The target is an addiction module antidote protein of the HigA family, from Gammaproteobacteria. Its site is a hydrophobic patch formed by helices and nearby loops, bordered by acidic and basic side chains.

Target sequence: MNITKRKPFSPGEILVEEFLEPLNLTHAQLADRIKIPHSLMNDIINNRHEINSDIAIRLGKVFGTSAEVWLNLQMKWNLWNDLYESKNSFEYESIKRFEFKPEKLVLSPSF

The starting design, a 68-residue minibinder: LKLRESFESEEEIRDFFREIGIVAGIPLSEVFKSKTFRRAVLSFGDKDPERAVFFANNFYRRFIEPLQ

This is the structural model for those sequences.
């Protein structure tokens, strides 16, 4: 998976601009169709609540996509924010890789 | 003209969107000004080819599938 320094499109932005607006659907209509509370739908749209597997399955059903597409959008959004905007970014840079020593080459005796 | 699984170049993305525009009767200037096209090209340039496919296929679903 490639993470660029360019801020990715947020899951809420994609949901609204690529699905709701072109289909002339309101937040409430989507919430009702996928059977979640309207407040939860608004939180998802405003990137205050993650798209988990349950929500991803529901969105996949209603829009004819895989659930994985939605999980991937959320994962890249989360990863970018954690890498570039979280308070932990300096801590992540301080984590050192384990050192691995080359395995010795063992030659068999010839006859 | 079908849903895509991959693109090998930005030119293939442009060709796919162009063909959708031709089949669906959308002026090519409008196709290439769309946010969906821009997002597909940007995703490909960001080395995220799966996301480029996602946006391109979303455009296909919006404009081609209703014709079938």
């Amino acid at each position: 998976m490639n993470i660029t320094k360019r801020k990715p499109f947020s899951p809420g932005e994609i949901l609204v601009e690529e699905f709701l607006e072109p289909l002339n659907l309101t937040h409430a209509q989507l919430a009702d169709r996928i059977k979640i509370p309207h407040s939860l739908m608004n939180d998802i749209i405003n990137n205050r609540h993650e798209i988990n597997s349950d929500i991803a399955i529901r969105l996949g059903k209603v829009f004819g996509t895989s659930a994985e597409v939605w999980l991937n959008l959320q994962m890249k959004w989360n990863l970018w924010n954690d890498l570039y905007e979280s308070k932990n970014s300096f801590e992540y840079e301080s984590i050192k890789r384990f050192e691995f020593k080359p395995e010795k080459l063992v030659l068999s005796p010839s006859f | 003209l079908k849903l895509r699984e991959s693109f090998e170049s930005e030119e293939e993305i442009r060709d796919f969107f162009r063909e959708i525009g031709i089949v669906a009767g959308i002026p090519l200037s409008e196709v290439f000004k769309s946010k969906t096209f821009r997002r597909a090209v940007l995703s490909f340039g960001d080395k995220d080819p799966e996301r480029a496919v996602f946006f391109a296929n979303n455009f296909y679903r919006r404009f081609i599938e209703p014709l079938q």

All structures and outcomes here are computed predictions, plausible but untested by experiment.

At the start, binder helices 3 and 4 face the site, with L42, F54 and F55 together covering target F9, I14, F19, V69 and L73. Mutations are always in the binder, and each trial modifies and is compared with the best design so far, called the reference.

In trial 1, D48N with E50L is a predicted setback for binding. Binder D48 forms a salt bridge with target K76, which neutral asparagine cannot keep, while E50 has no steady partner. The variant cannot be placed reliably on the target, so the lost charge is only a possible cause.

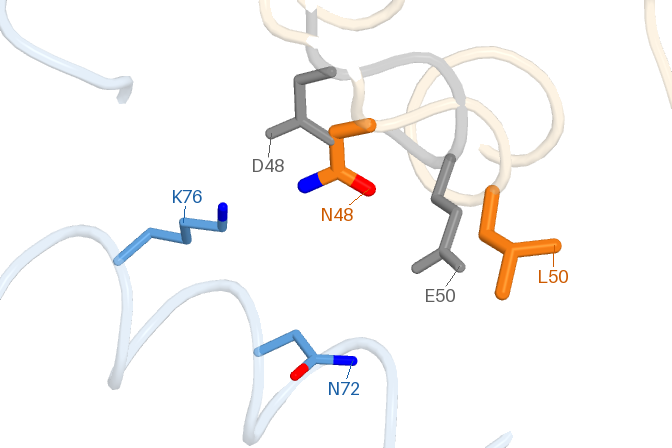
D48N and E50L near target N72 and K76, with old side chains gray, new ones orange and target residues blue. In every panel, a dashed line is a polar contact in that particular model; the discussion ignores those that don't recur across predictions.

Trial 2, R39Y, D46N and R51I, leaves a weaker predicted binder. Binder R39 pairs with target E13, E17 and E18, and binder D46 with target R6. Losing those salt bridges may outweigh any relief from removing binder R51, a positive charge beside target K76. The new contacts are uncertain.

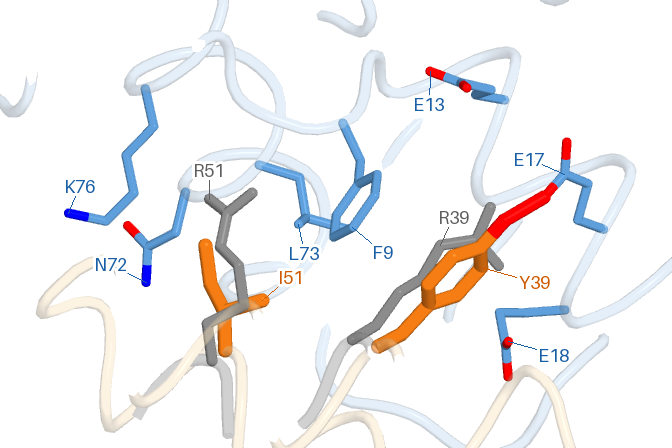
R39Y and R51I with target E13, E17, E18, L73 and K76.

Against the reference, trial 3's D46K, D48Y and R62N likely lose heavily on binding. The original residues form salt bridges with target R6, K76 and E18, respectively. No dependable pose emerges, but these pairings cannot survive, and lysine could repel target R6.

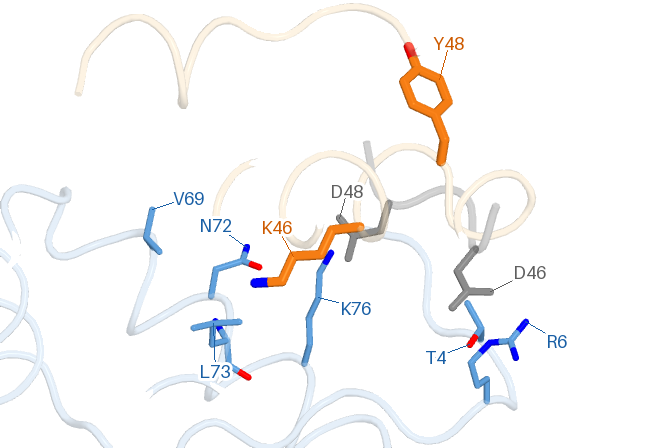
D48Y and D46K laid onto the earlier pose, near target R6 and K76.

In trial 4, D46N, D48V and R61Q are a large predicted setback, with no clear binding mode. Binder R61 only grazes target G64, so suspicion falls more on losing the aspartates that complement target R6 and K76.

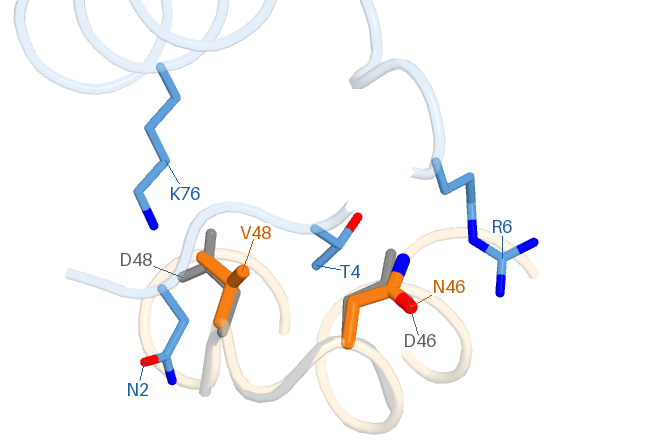
D46N and D48V laid onto the earlier pose, near target R6 and K76.

Trial 5, K47E with D48N, is expected to weaken binding. Binder K47 merely brushes target N2, whereas D48N again gives up the salt bridge to target K76. Without a trustworthy pose, the cause stays open.

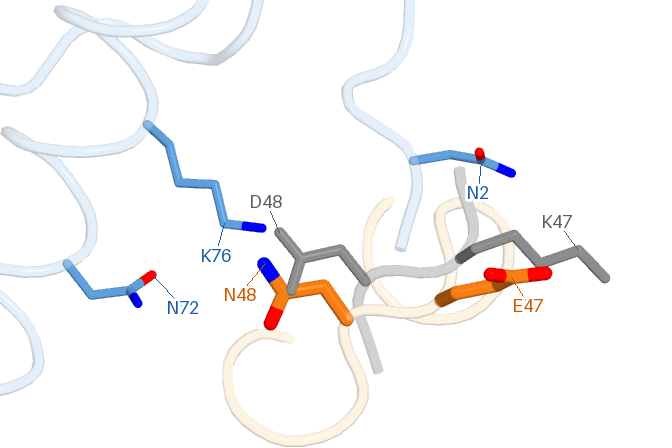
D48N and K47E with target N2, N72 and K76.

Trial 6's R39N and F55L likely lose by a wide margin. Binder R39 and F55 both lie against target F9, I14 and E18. The variant's placement is unresolved, but shorter side chains would plausibly cover less of this surface, and asparagine offers the glutamates no countercharge.

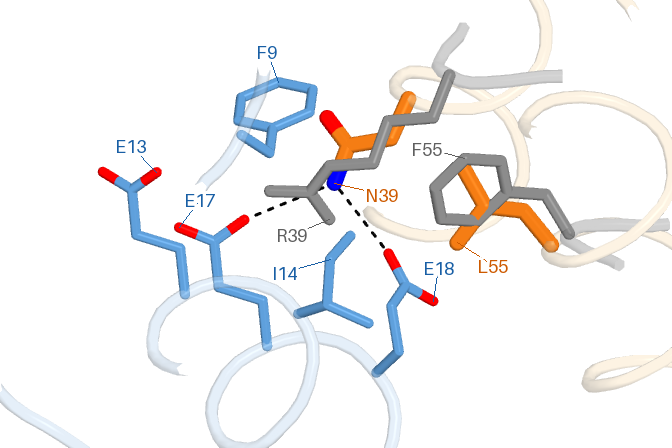
R39N and F55L with target F9, E13, I14, E17 and E18.

In trial 7, K47Y, N58D and R62W are a major setback for predicted binding. Binder N58 and R62 hydrogen-bond to the backbone of target E18, and R62 also pairs with its charge. Adding an acid while removing a base probably suits this acidic edge poorly, though the new arrangement is unknown.

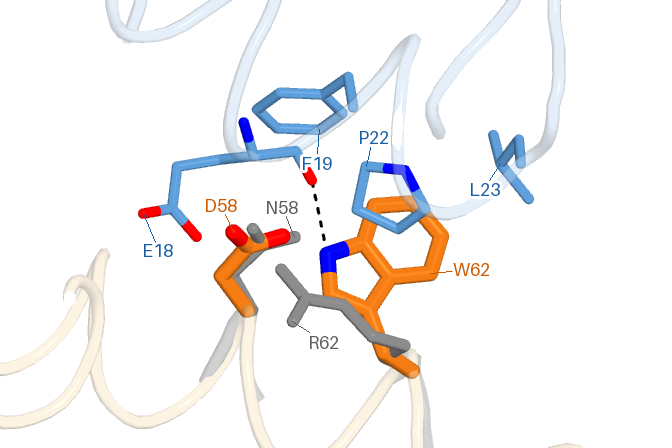
R62W and N58D with target E18, F19 and P22.

Trial 8, D48N, P49Y and R51T, yields a much stronger predicted binder and becomes the reference. Binder R51 holds a positive charge near target K76; the small, neutral T51 instead sits lightly against target V69 and L73. Binder N48 hydrogen-bonds to K76 in place of the salt bridge, and Y49 makes no lasting contact. Elsewhere, binder F54 gains target T65 and W70, and binder L42 gains target R6, while binder R62 loses its polar bonds to target E18.

Less repulsion and crowding may let the hydrophobic residues settle better. No single mutation can take the credit, however, and both D48N and a replacement of R51 also appear in earlier losing combinations.

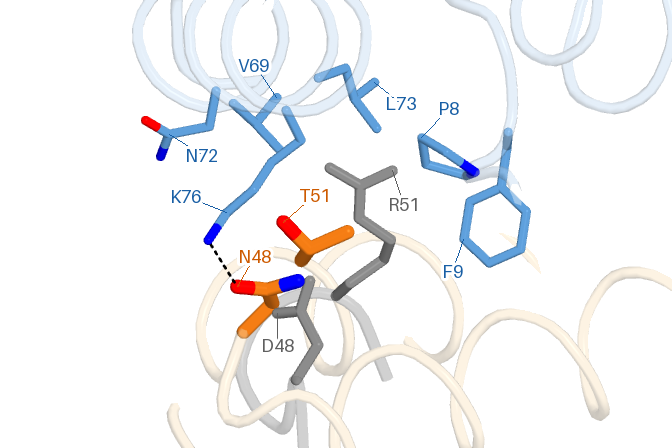
R51T and D48N with target V69, N72, L73 and K76.

Against this reference, trial 9's D46Y and N58H likely lose badly. Binder Y46 touches target T4 and hydrogen-bonds to R6, replacing a salt bridge, while binder H58 keeps the bond to target E18's backbone. Binder L42 and F54 lose target R6 and W70, respectively, suggesting that the bulkier residues disturb the wider fit.

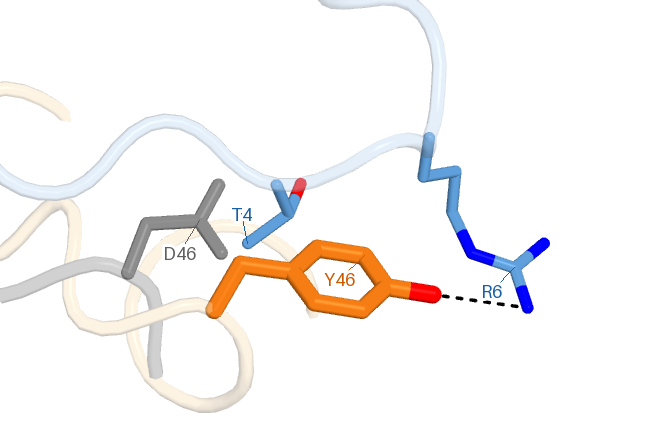
D46Y with target T4 and R6.

In trial 10, F54R with F55W is a severe predicted setback. Both phenylalanines cover the target's hydrophobic centre. Arginine would bring a charge that is costly to bury, and tryptophan may be too large, although there is no reliable pose to confirm either idea.

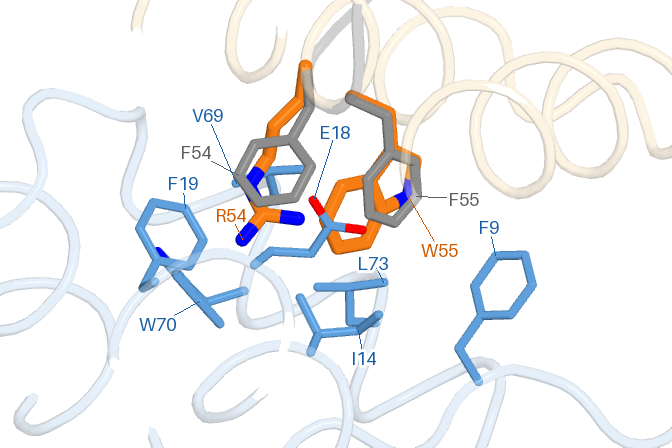
F54R and F55W laid onto the earlier pose, with target F9, I14, F19, V69 and W70.

Trial 11, T51S with R61P, leaves a far weaker predicted binder, with uncertain placement. In the reference, binder R61 now hydrogen-bonds to the backbone of target G64. Proline cannot donate that bond and may distort helix 4, while serine removes a methyl group near target V69 and L73.

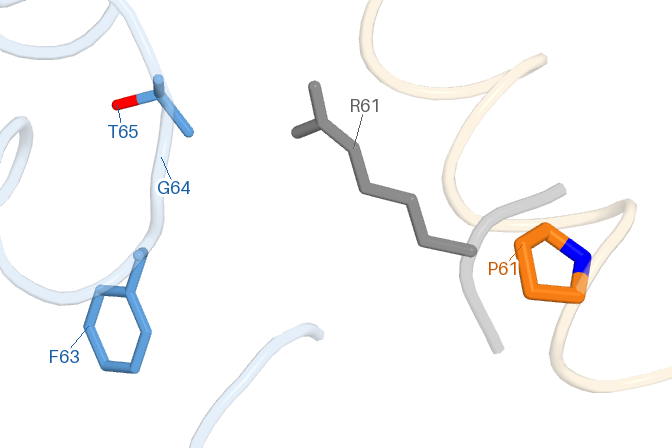
R61P with target F63, G64 and T65.

Trial 12's K33N, K47E and E50L likely lose on binding. Binder L50 trades glutamate's hydrogen bond to target S66 for contact with N72, binder E47 gains a hydrogen bond to target N2, and position 33 stays off the interface. Binder R62 takes over from N58 at target E18's backbone. These mixed exchanges do not explain the loss.

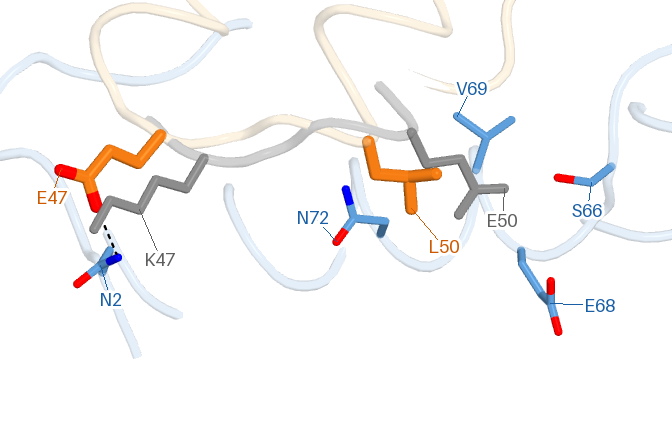
E50L and K47E with target N2, S66 and N72.

In trial 13, E50Y with R61F is a large computed setback. Binder Y50 keeps the bond to target S66 and adds contact with V69 and N72, but binder F61 loses the bond to target G64. Binder F54 also slips from target I14 and W70, and binder N48 stops bonding to target K76, so local gains may come at the expense of the overall fit.

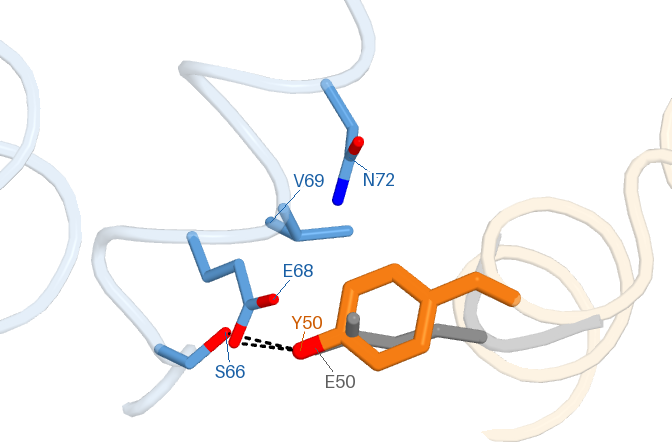
E50Y with target S66, V69 and N72.

Trial 14, R39Q, D46T and F55I, is expected to weaken binding greatly. It removes the charges that pair with the target's glutamates and R6, along with the ring against target F9 and I14. Any of these could matter, and no convincing bound arrangement emerges.

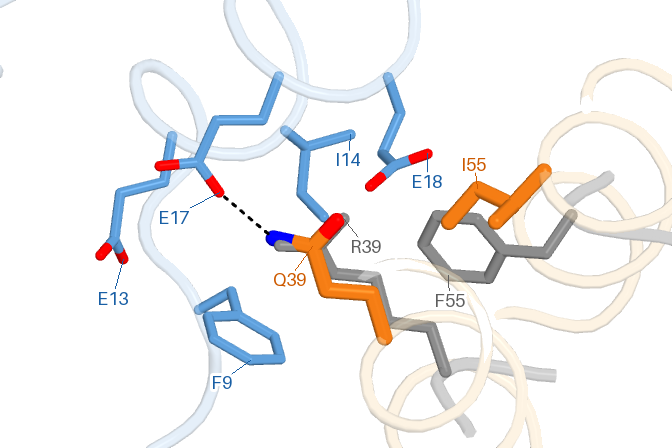
R39Q and F55I with target F9, E13, I14, E17 and E18.

Trial 15's G45E and E50L likely win on binding, and both enter the reference. Binder L50 gives up the bond to target S66 to rest against V69 and N72, while binder E45 has no stable partner. Binder T51 and F54 gain packing against target L73, binder N48 moves its hydrogen bond from target K76 to N72, and binder N58 loses its bond to target E18. Leucine plausibly extends the hydrophobic contact, but E50L also appears in the losses of trials 1 and 12, so its company seems to matter.

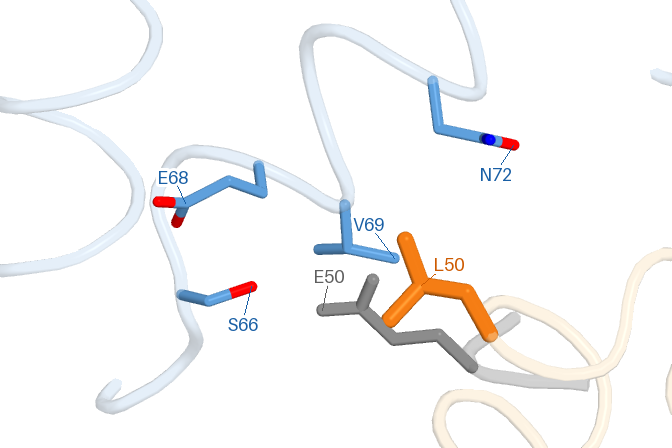
E50L with target S66, E68, V69 and N72.

In trial 16, K35L, L42V and R61M are a large predicted setback. Binder V42 still touches target R6 and F9. The likelier costs are binder K35's salt bridge to target E17 and binder R61's bond to target G64, which the nonpolar replacements lose.

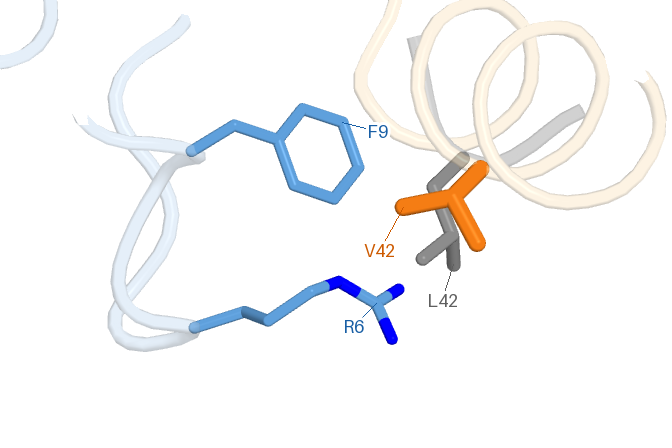
L42V with target R6 and F9.

Trial 17, K35E, L42I and F54I, leaves a much weaker predicted binder that cannot be positioned with confidence. Binder E35 would likely repel target E17, lysine's former partner, and isoleucine at 54 probably cannot span the hydrophobic patch as phenylalanine does.

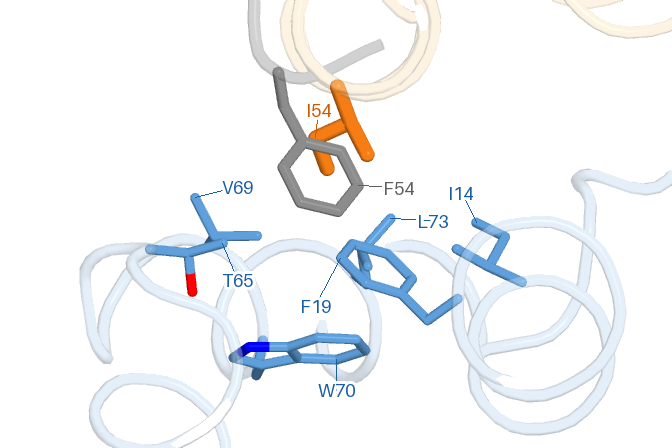
F54I with target I14, F19, V69, W70 and L73.

Against the reference, trial 18's L42F, N48S and L50M likely lose heavily. Binder F42 retains target R6 and F9, and binder S48 bonds to target K76 instead of N72. Binder M50 shifts from target V69 and N72 to E68, while binder T51 and F54 lose target L73 and W70, respectively. Poorer hydrophobic packing may outweigh a new salt bridge from binder E45 to target R6.

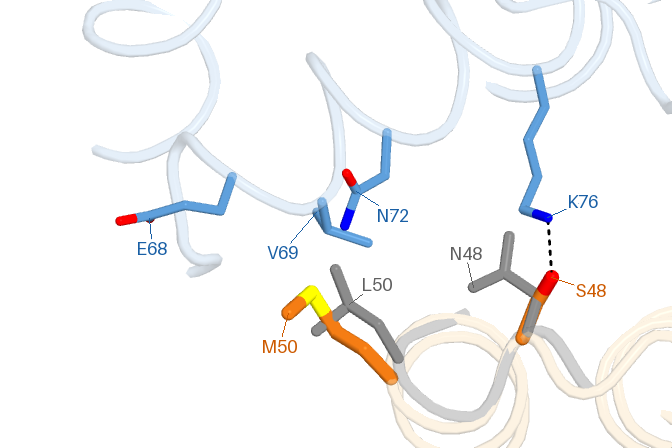
L50M and N48S with target E68, V69, N72 and K76.

The best design comes from trial 15. It carries G45E, D48N, P49Y, E50L and R51T, has a confidently modelled interface, and is predicted to bind far better than the start.

Final sequence: LKLRESFESEEEIRDFFREIGIVAGIPLSEVFKSKTFRRAVLSFEDKNYLTAVFFANNFYRRFIEPLQ

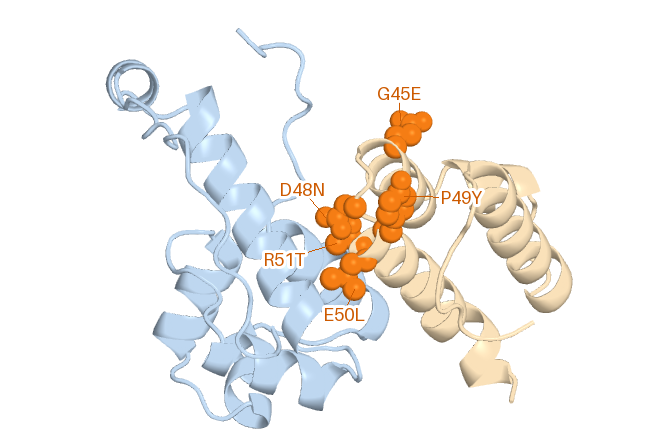
The final complex, with the target pale blue, the binder pale orange and side chains that differ from the start as orange spheres.

Because the mutations come in groups, the lessons for individual positions are inferences. The predictions favor a hydrophobic centre, with binder F54 and F55 over target F9, I14, F19, V69, W70 and L73, flanked by leucines at binder positions 42 and 50. Around it they favor complementary charge: binder K35 and R39 facing the target's acidic E13, E17 and E18, and binder D46 facing target R6. They also favor binder R61 reaching the backbone of target G64, and the neutral pair N48 and T51 near target N72 and L73. The changes to avoid, by these predictions, are neutralizing or reversing the charges at 35, 39 and 46, replacing the central phenylalanines, putting proline late in helix 4, and adding bulk at the rim that loosens F54's packing.